# Substitutions in a minibinder against a Spongiibacteraceae monooxygenase

The target was a monooxygenase from Spongiibacteraceae, possibly a single domain of it: MSTIRENHTVSAKLMGGEQSGIICDLMEELYEHVDVIDSGSYVSIETQEPELIFDMAEISEVMGHSYSVSNFLAILATYKGFIEVNDDNVVIRDNG

The starting design was an 83-residue minibinder: SEEAERELEEALRLYERVVEDAERSGYEELAEQARLKYSTNKDFASDIIARRNSPNYAKQVLLLAKAILESIEMYKEEKAALQ

Predicted structure:
Amino acid sequence: MSTIRENHTVSAKLMGGEQSGIICDLMEELYEHVDVIDSGSYVSIETQEPELIFDMAEISEVMGHSYSVSNFLAILATYKGFIEVNDDNVVIRDNG
Amino acid sequence: SEEAERELEEALRLYERVVEDAERSGYEELAEQARLKYSTNKDFASDIIARRNSPNYAKQVLLLAKAILESIEMYKEEKAALQ
């Protein structure tokens, strides 16, 4: 059961830097079941829950300026799951 | 919309040139990052196109095209910082 878990996590890997650091701090603050793995060049955000939600209004607030979905997609290096791109958020889901 | 799709295709072609530039730069980590981002951009495009009947399809295509163009600017800044 647990030996194949790696293919069932939902994750986003962001390019390392100031923006990704701020986003990861926010996600850890907002959600108890989010794990952040910082490898320097990338920061990975993972969860065992069915989805990760990146809310642009929340991110804009912590950035101190307007932060758009296109800004987020620009730093998204890769993801695991099914991605849904909406006006005000990006959602990554398990087996939708 | 065909116009939105053409903008996305152009953005993808421009990022392919980024990968080629990164490969020639001599900075292996930069090249690895560019290759991964290009592969991810293509996966995004495929996911959105698979849902072309979505009510927000054209908007999603344009958002991705814009994101790719922004990532090209980020690449230029990253490369400049390595020099």
């Amino acid at each position: 059961m647990s030996t194949i878990r790696e293919n069932h996590t939902v994750s986003a890997k962001l390019m390392g830097g100031e923006q990704s650091g701020i986003i990861c701090d926010l996600m850890e603050e907002l959600y108890e079941h989010v794990d952040v793995i910082d490898s320097g060049s990338y920061v990975s955000i993972e969860t065992q829950e069915p989805e990760l939600i990146f809310d642009m209004a929340e991110i804009s607030e912590v950035m101190g300026h307007s932060y758009s979905v296109s800004n987020f997609l620009a730093i998204l290096a890769t993801y695991k799951g099914f991605i849904e791109v909406n006006d005000d958020n990006v959602v990554i889901r398990d087996n939708g | 919309s065909e116009e939105a799709e053409r903008e996305l295709e152009e953005a993808l072609r421009l990022y392919e040139r980024v990968v080629e530039d990164a490969e020639r730069s001599g900075y292996e980590e930069l090249a690895e990052q560019a290759r991964l981002k290009y592969s991810t951009n293509k996966d995004f495009a495929s996911d959105i196109i698979a849902r072309r009947n979505s009510p927000n399809y054209a908007k999603q295509v344009l958002l991705l095209a814009k994101a790719i163009l922004e990532s090209i600017e980020m690449y230029k800044e990253e490369k400049a910082a390595l020099q």

All structures and outcomes here are computational predictions, untested by experiment.

## Variant 1: K37M/S71K

K37M/S71K ranked far worse than the starting design, which remained the template. On binder helix 2, K37 had hydrogen-bonded to the backbone of target L73 and L76, while S71 on helix 3 lay against target A74. Methionine cannot donate those bonds, and lysine may be too bulky in place of serine. However, the variant could not be placed reliably on the target, and the two effects could not be separated.

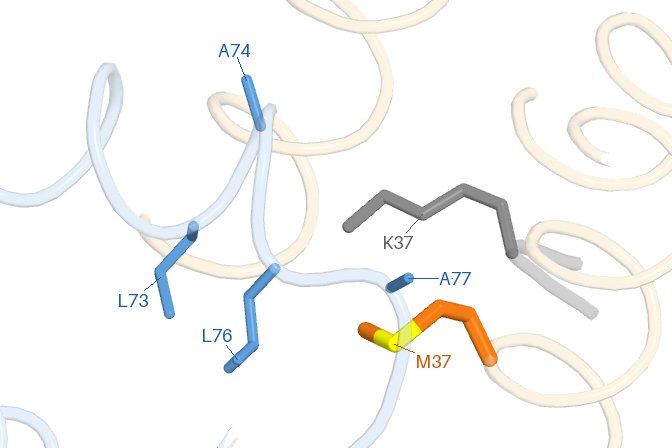
K37M overlaid on the template's pose, with the old side chain in gray, the new one in orange and target L73, A74, L76 and A77 in blue. Each close-up shows one of several predicted models, with close polar atoms joined by dashes; some don't hold up in repeat predictions, and the text doesn't count them.

## Variant 2: K37D/F44D

The pair K37D/F44D was computed to be unfavorable and was dropped. In the template, binder K37 bonded to the target backbone and F44 rested against target L73, L76, Y79 and I83. Aspartate is a poor partner for both backbone carbonyls and hydrophobic side chains, so either substitution could have hurt. The variant's binding mode was too uncertain to show its contacts.

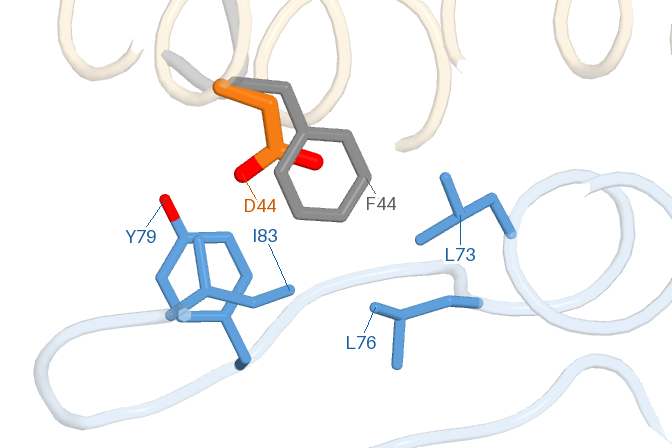
F44D laid onto the template's pose beside target L73, L76, Y79 and I83.

## Variant 3: L63I

With L63I, the modelled interface improved greatly, and this variant became the template. Leucine at this helix 3 position had only grazed target V69, S70, V85 and N86. Isoleucine settled against target V69, and a backbone hydrogen bond linked it to target S70. The two side chains are the same size, so the gain probably came from shape: isoleucine branches nearer the backbone, which may let the helix fit more snugly.

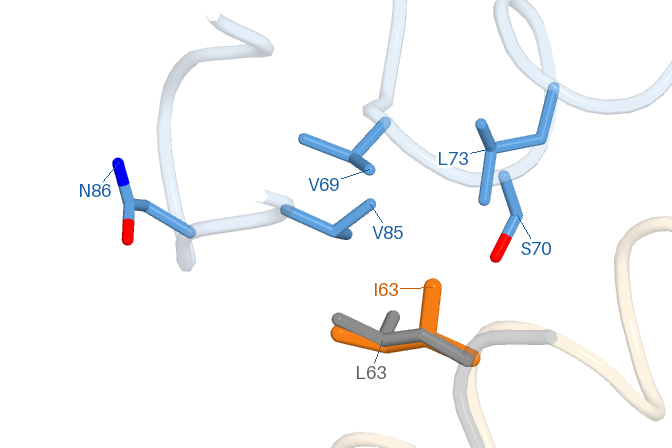
L63I among target V69, S70, L73, V85 and N86.

## Variant 4: Q33K/L36E

Q33K/L36E, both on helix 2, ranked worse than the template and was not kept. Binder Q33 had leaned on target M15 and Y42, which lysine hardly reached. Binder L36 had packed against target Y42 and A77, whereas glutamate formed a salt bridge with target K13 and a hydrogen bond to Y42. The new polar contacts apparently did not repay the lost packing, although neither substitution was tested alone.

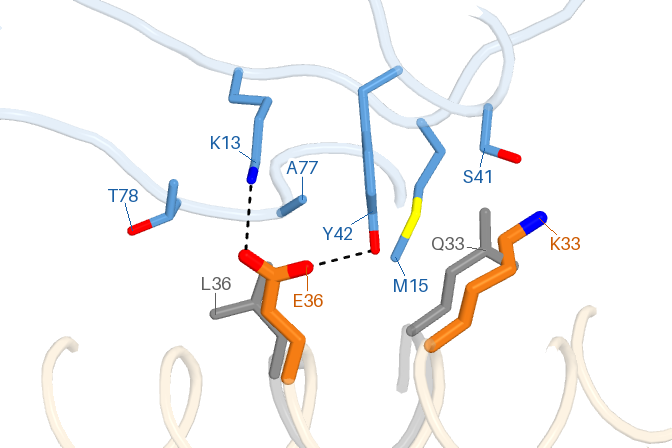
Q33K and L36E with target K13, M15, Y42 and A77.

## Variant 5: D47Q

D47Q left the ranking essentially unchanged, so the template kept D47. On helix 2, the aspartate had been at the edge of contact with target Y79, and the longer glutamine reached it with a hydrogen bond. Such a bond may add little when it merely replaces bonds to water.

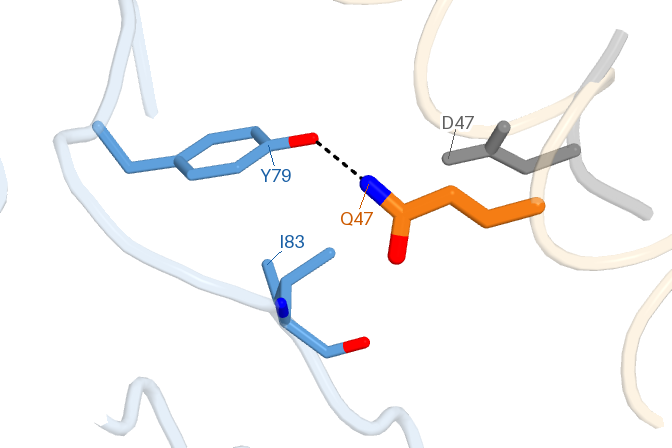
D47Q next to target Y79 and I83.

## Variant 6: K37L

The modelled interface deteriorated sharply with K37L, and lysine was retained. Binder K37 had bonded to the backbone of target L73 and L76 and lain against A74. Leucine only brushed target L76 and A77, the binder shifted, and binder S71 lost its packing with target A74. This single substitution suggests that the lysine's amino group fixed helix 2 in place by donating to backbone carbonyls, which a hydrocarbon side chain cannot do.

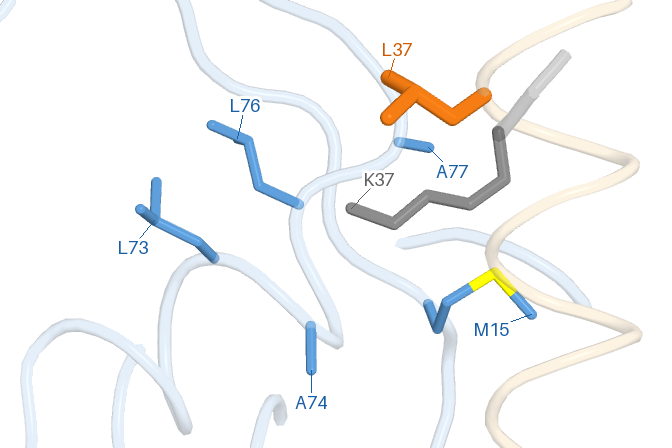
K37L with target M15, L73, A74, L76 and A77.

## Variant 7: Q60N

Q60N, on helix 3, was computed to be strongly unfavorable and was discarded. Both glutamine and asparagine hydrogen-bonded to the backbone of target V85, so the contacts did not explain the result. The shorter side chain might have kept that bond only at the cost of strain.

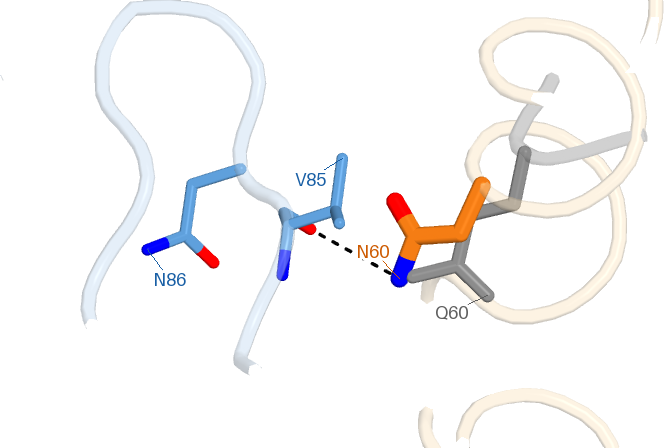
Q60N beside target V85 and N86.

## Variant 8: L36R

L36R ranked far worse, leaving the template as it was. Leucine had nestled against target Y42 and A77. Arginine still packed with Y42 and hydrogen-bonded to it, and binder E32 gained a bond to the same tyrosine. However, the arginine brought its positive charge close to target K13 and no longer packed with A77, costs that plausibly outweighed the added bonds.

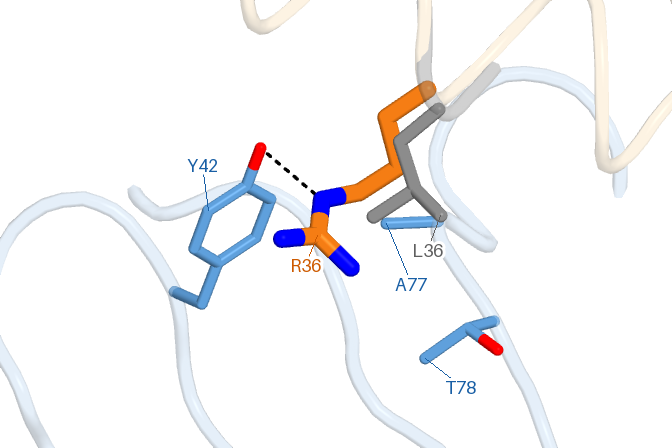
L36R facing target Y42, A77 and T78.

## Variant 9: K37L/A67V

Combining K37L with A67V was computed to be highly unfavorable, and neither was carried forward. Binder K37 had supplied its backbone bonds, and A67 on helix 3 had sat against target S70 and L73. No dependable arrangement of the complex emerged for the variant. Since K37L alone had already ranked far worse, this said little about whether valine fits at position 67.

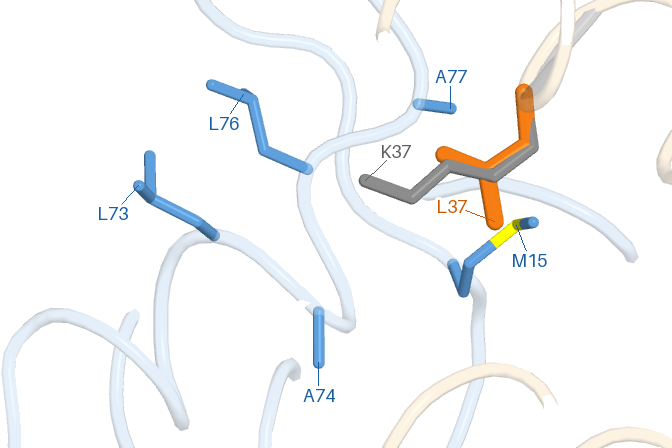
K37L superimposed on the template's pose near target M15, L73, A74, L76 and A77.

## Variant 10: L36N

L36N made the modelled interface deteriorate severely, so leucine stayed. Asparagine made only glancing contact with target Y42 and A77, where leucine had packed. It is close to leucine in size and uncharged, so repulsion could not be the whole story at this position. Loss of hydrophobic packing is the simplest reading that also fits the glutamate and arginine variants.

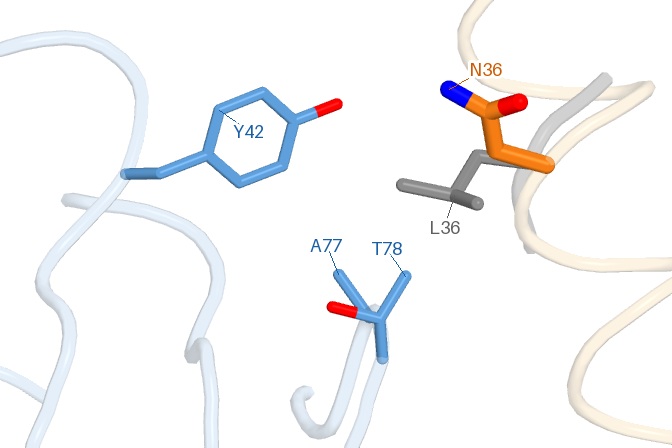
L36N alongside target Y42, A77 and T78.

## Variant 11: F44Y/E70D

F44Y/E70D ranked better and became the template, with L63I retained. Binder F44 had contacted target L73, L76, Y79 and I83, while tyrosine lay against I83 and V85. On helix 3, E70 had hydrogen-bonded to target N71 and packed with N71 and A74, both of which the shorter aspartate scarcely reached.

Elsewhere, binder Q33 gained a bond to the backbone of target S41, binder I63 gained packing with target S70, and binder K59 lost packing with target D87. The substituted residues' own contacts offered no clear explanation, and neither substitution could be credited separately.

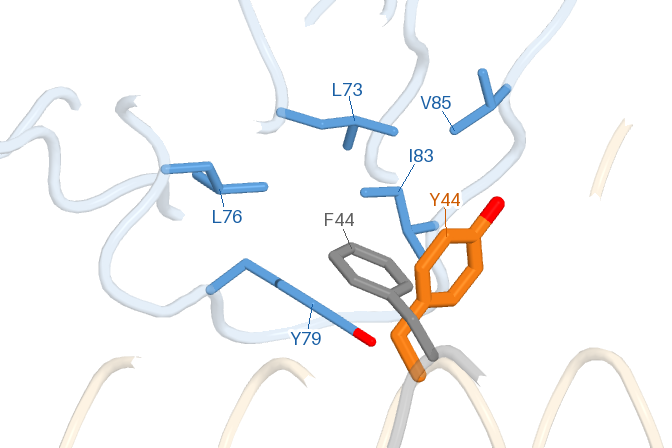
F44Y among target L73, L76, Y79, I83 and V85.

## Variant 12: L36R/T40I

Against the new template, L36R/T40I ranked far worse and was set aside. Binder L36 had packed with target Y42, A77 and T78. One helical turn along, T40 had fitted against target A77, T78 and Y79, hydrogen-bonding to T78 and the backbone of A77. Isoleucine lacks the hydroxyl for such bonds, but the variant's placement was uncertain, and L36R had been very unfavorable by itself. The cost of T40I therefore remained unknown.

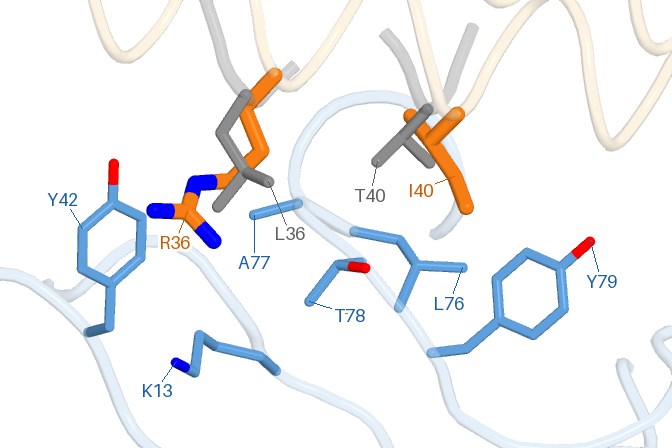
L36R and T40I laid onto the template's pose with target K13, Y42, A77, T78 and Y79.

## Variant 13: Y44I

Y44I improved the modelled interface and joined L63I and E70D in the template. Tyrosine had rested on target I83 and V85, whereas isoleucine packed with Y79 and I83 and had a backbone hydrogen bond with Y79. Target Y79 also gained packing and a backbone bond with binder D43, plus a hydrogen bond with binder D47.

In exchange, binder Q33 lost its bond to target S41 and its packing with Y42, and binder T40 lost its bond to target T78. The smaller hydrophobic side chain may have let helix 2 close around target Y79.

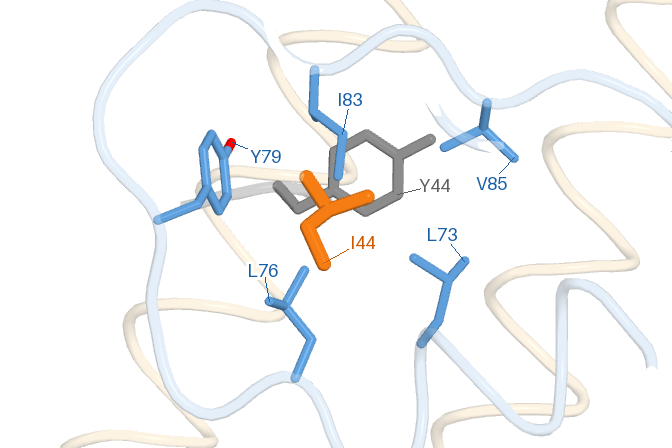
Y44I with target L73, L76, Y79, I83 and V85.

## Variant 14: S71N

S71N was computed to be unfavorable, and the template kept serine. Binder S71 had only skimmed target A74, and asparagine packed against it. Binder I63 gained contact with target N86, and binder D70 bonded to target S70. Yet I63 lost both its packing and its backbone bond with that serine, and binder T40 lost packing with target T78. The extra bulk may have nudged the binder away from more valuable contacts.

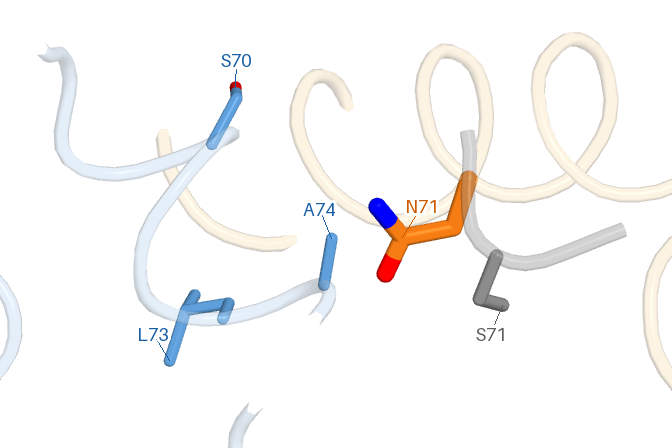
S71N near target S70, L73 and A74.

## Variant 15: D47Q

On the template carrying I44, D47Q ranked about the same and was not adopted. Both side chains hydrogen-bonded to target Y79 and the backbone of I83, and both packed with F82 and I83, suggesting that the negative charge was dispensable. Binder D43 and I44 lost their backbone bonds with target Y79, and D43 its packing there, at no evident cost. Those contacts were therefore unlikely to explain the Y44I gain by themselves.

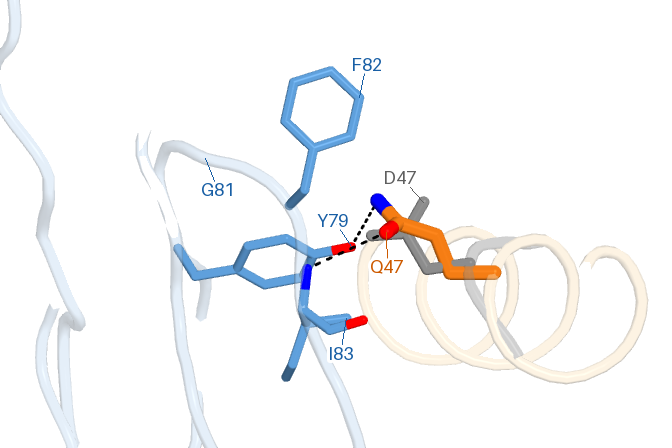
D47Q beside target Y79, G81, F82 and I83.

## Variant 16: Q33V

Q33V was computed to be roughly neutral, and the template stood. By this stage, binder Q33 made only marginal contact with target S41 and Y42, and valine was similarly distant from M15 and Y42. Binder S71 gained a hydrogen bond to the backbone of target A74 without an evident benefit. Position 33 appeared peripheral in this template.

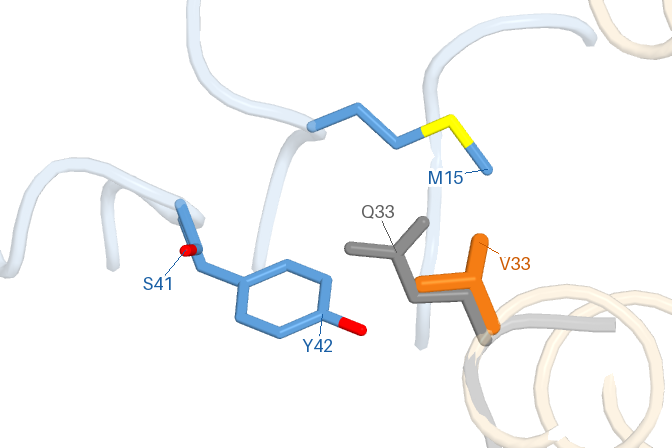
Q33V with target M15, S41 and Y42.

## The best design and what the target wants

The best design was variant 13, carrying F44I/L63I/E70D relative to the start. It ranked far better than the starting design, and its interface was predicted with confidence.

Its sequence was: SEEAERELEEALRLYERVVEDAERSGYEELAEQARLKYSTNKDIASDIIARRNSPNYAKQVLILAKAILDSIEMYKEEKAALQ

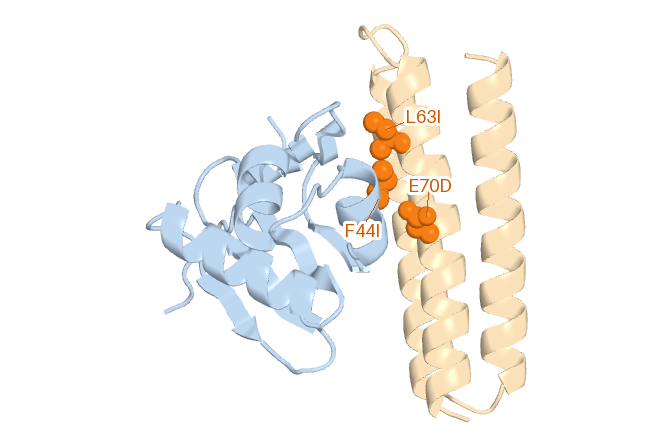
The final complex, with the target in pale blue, the binder in pale orange and the side chains of F44I, L63I and E70D as orange spheres.

The predictions favored a binder that lays helices 2 and 3 across the target's V69 to D87 segment, combining hydrophobic packing with hydrogen bonds to the target backbone. On helix 2, they favored leucine at 36 against target A77 and T78, lysine at 37 for the backbone of target L73 and L76, and isoleucine over tyrosine at 44, against target Y79 and I83. Binder T40 lay centrally, though it was never substituted alone.

On helix 3, they favored glutamine at 60 for the backbone of target V85, isoleucine at 63 against target V69 and S70, and a small serine at 71. Binder position 33 tolerated valine and position 47 glutamine, while the separate value of D70 was unresolved.

The changes to avoid, by these predictions, were polar or charged residues at binder position 36, loss of the lysine at 37, a shorter amide at 60 and added bulk at 71. Extra hydrogen bonds or salt bridges did not rescue variants that gave up leucine's packing at 36.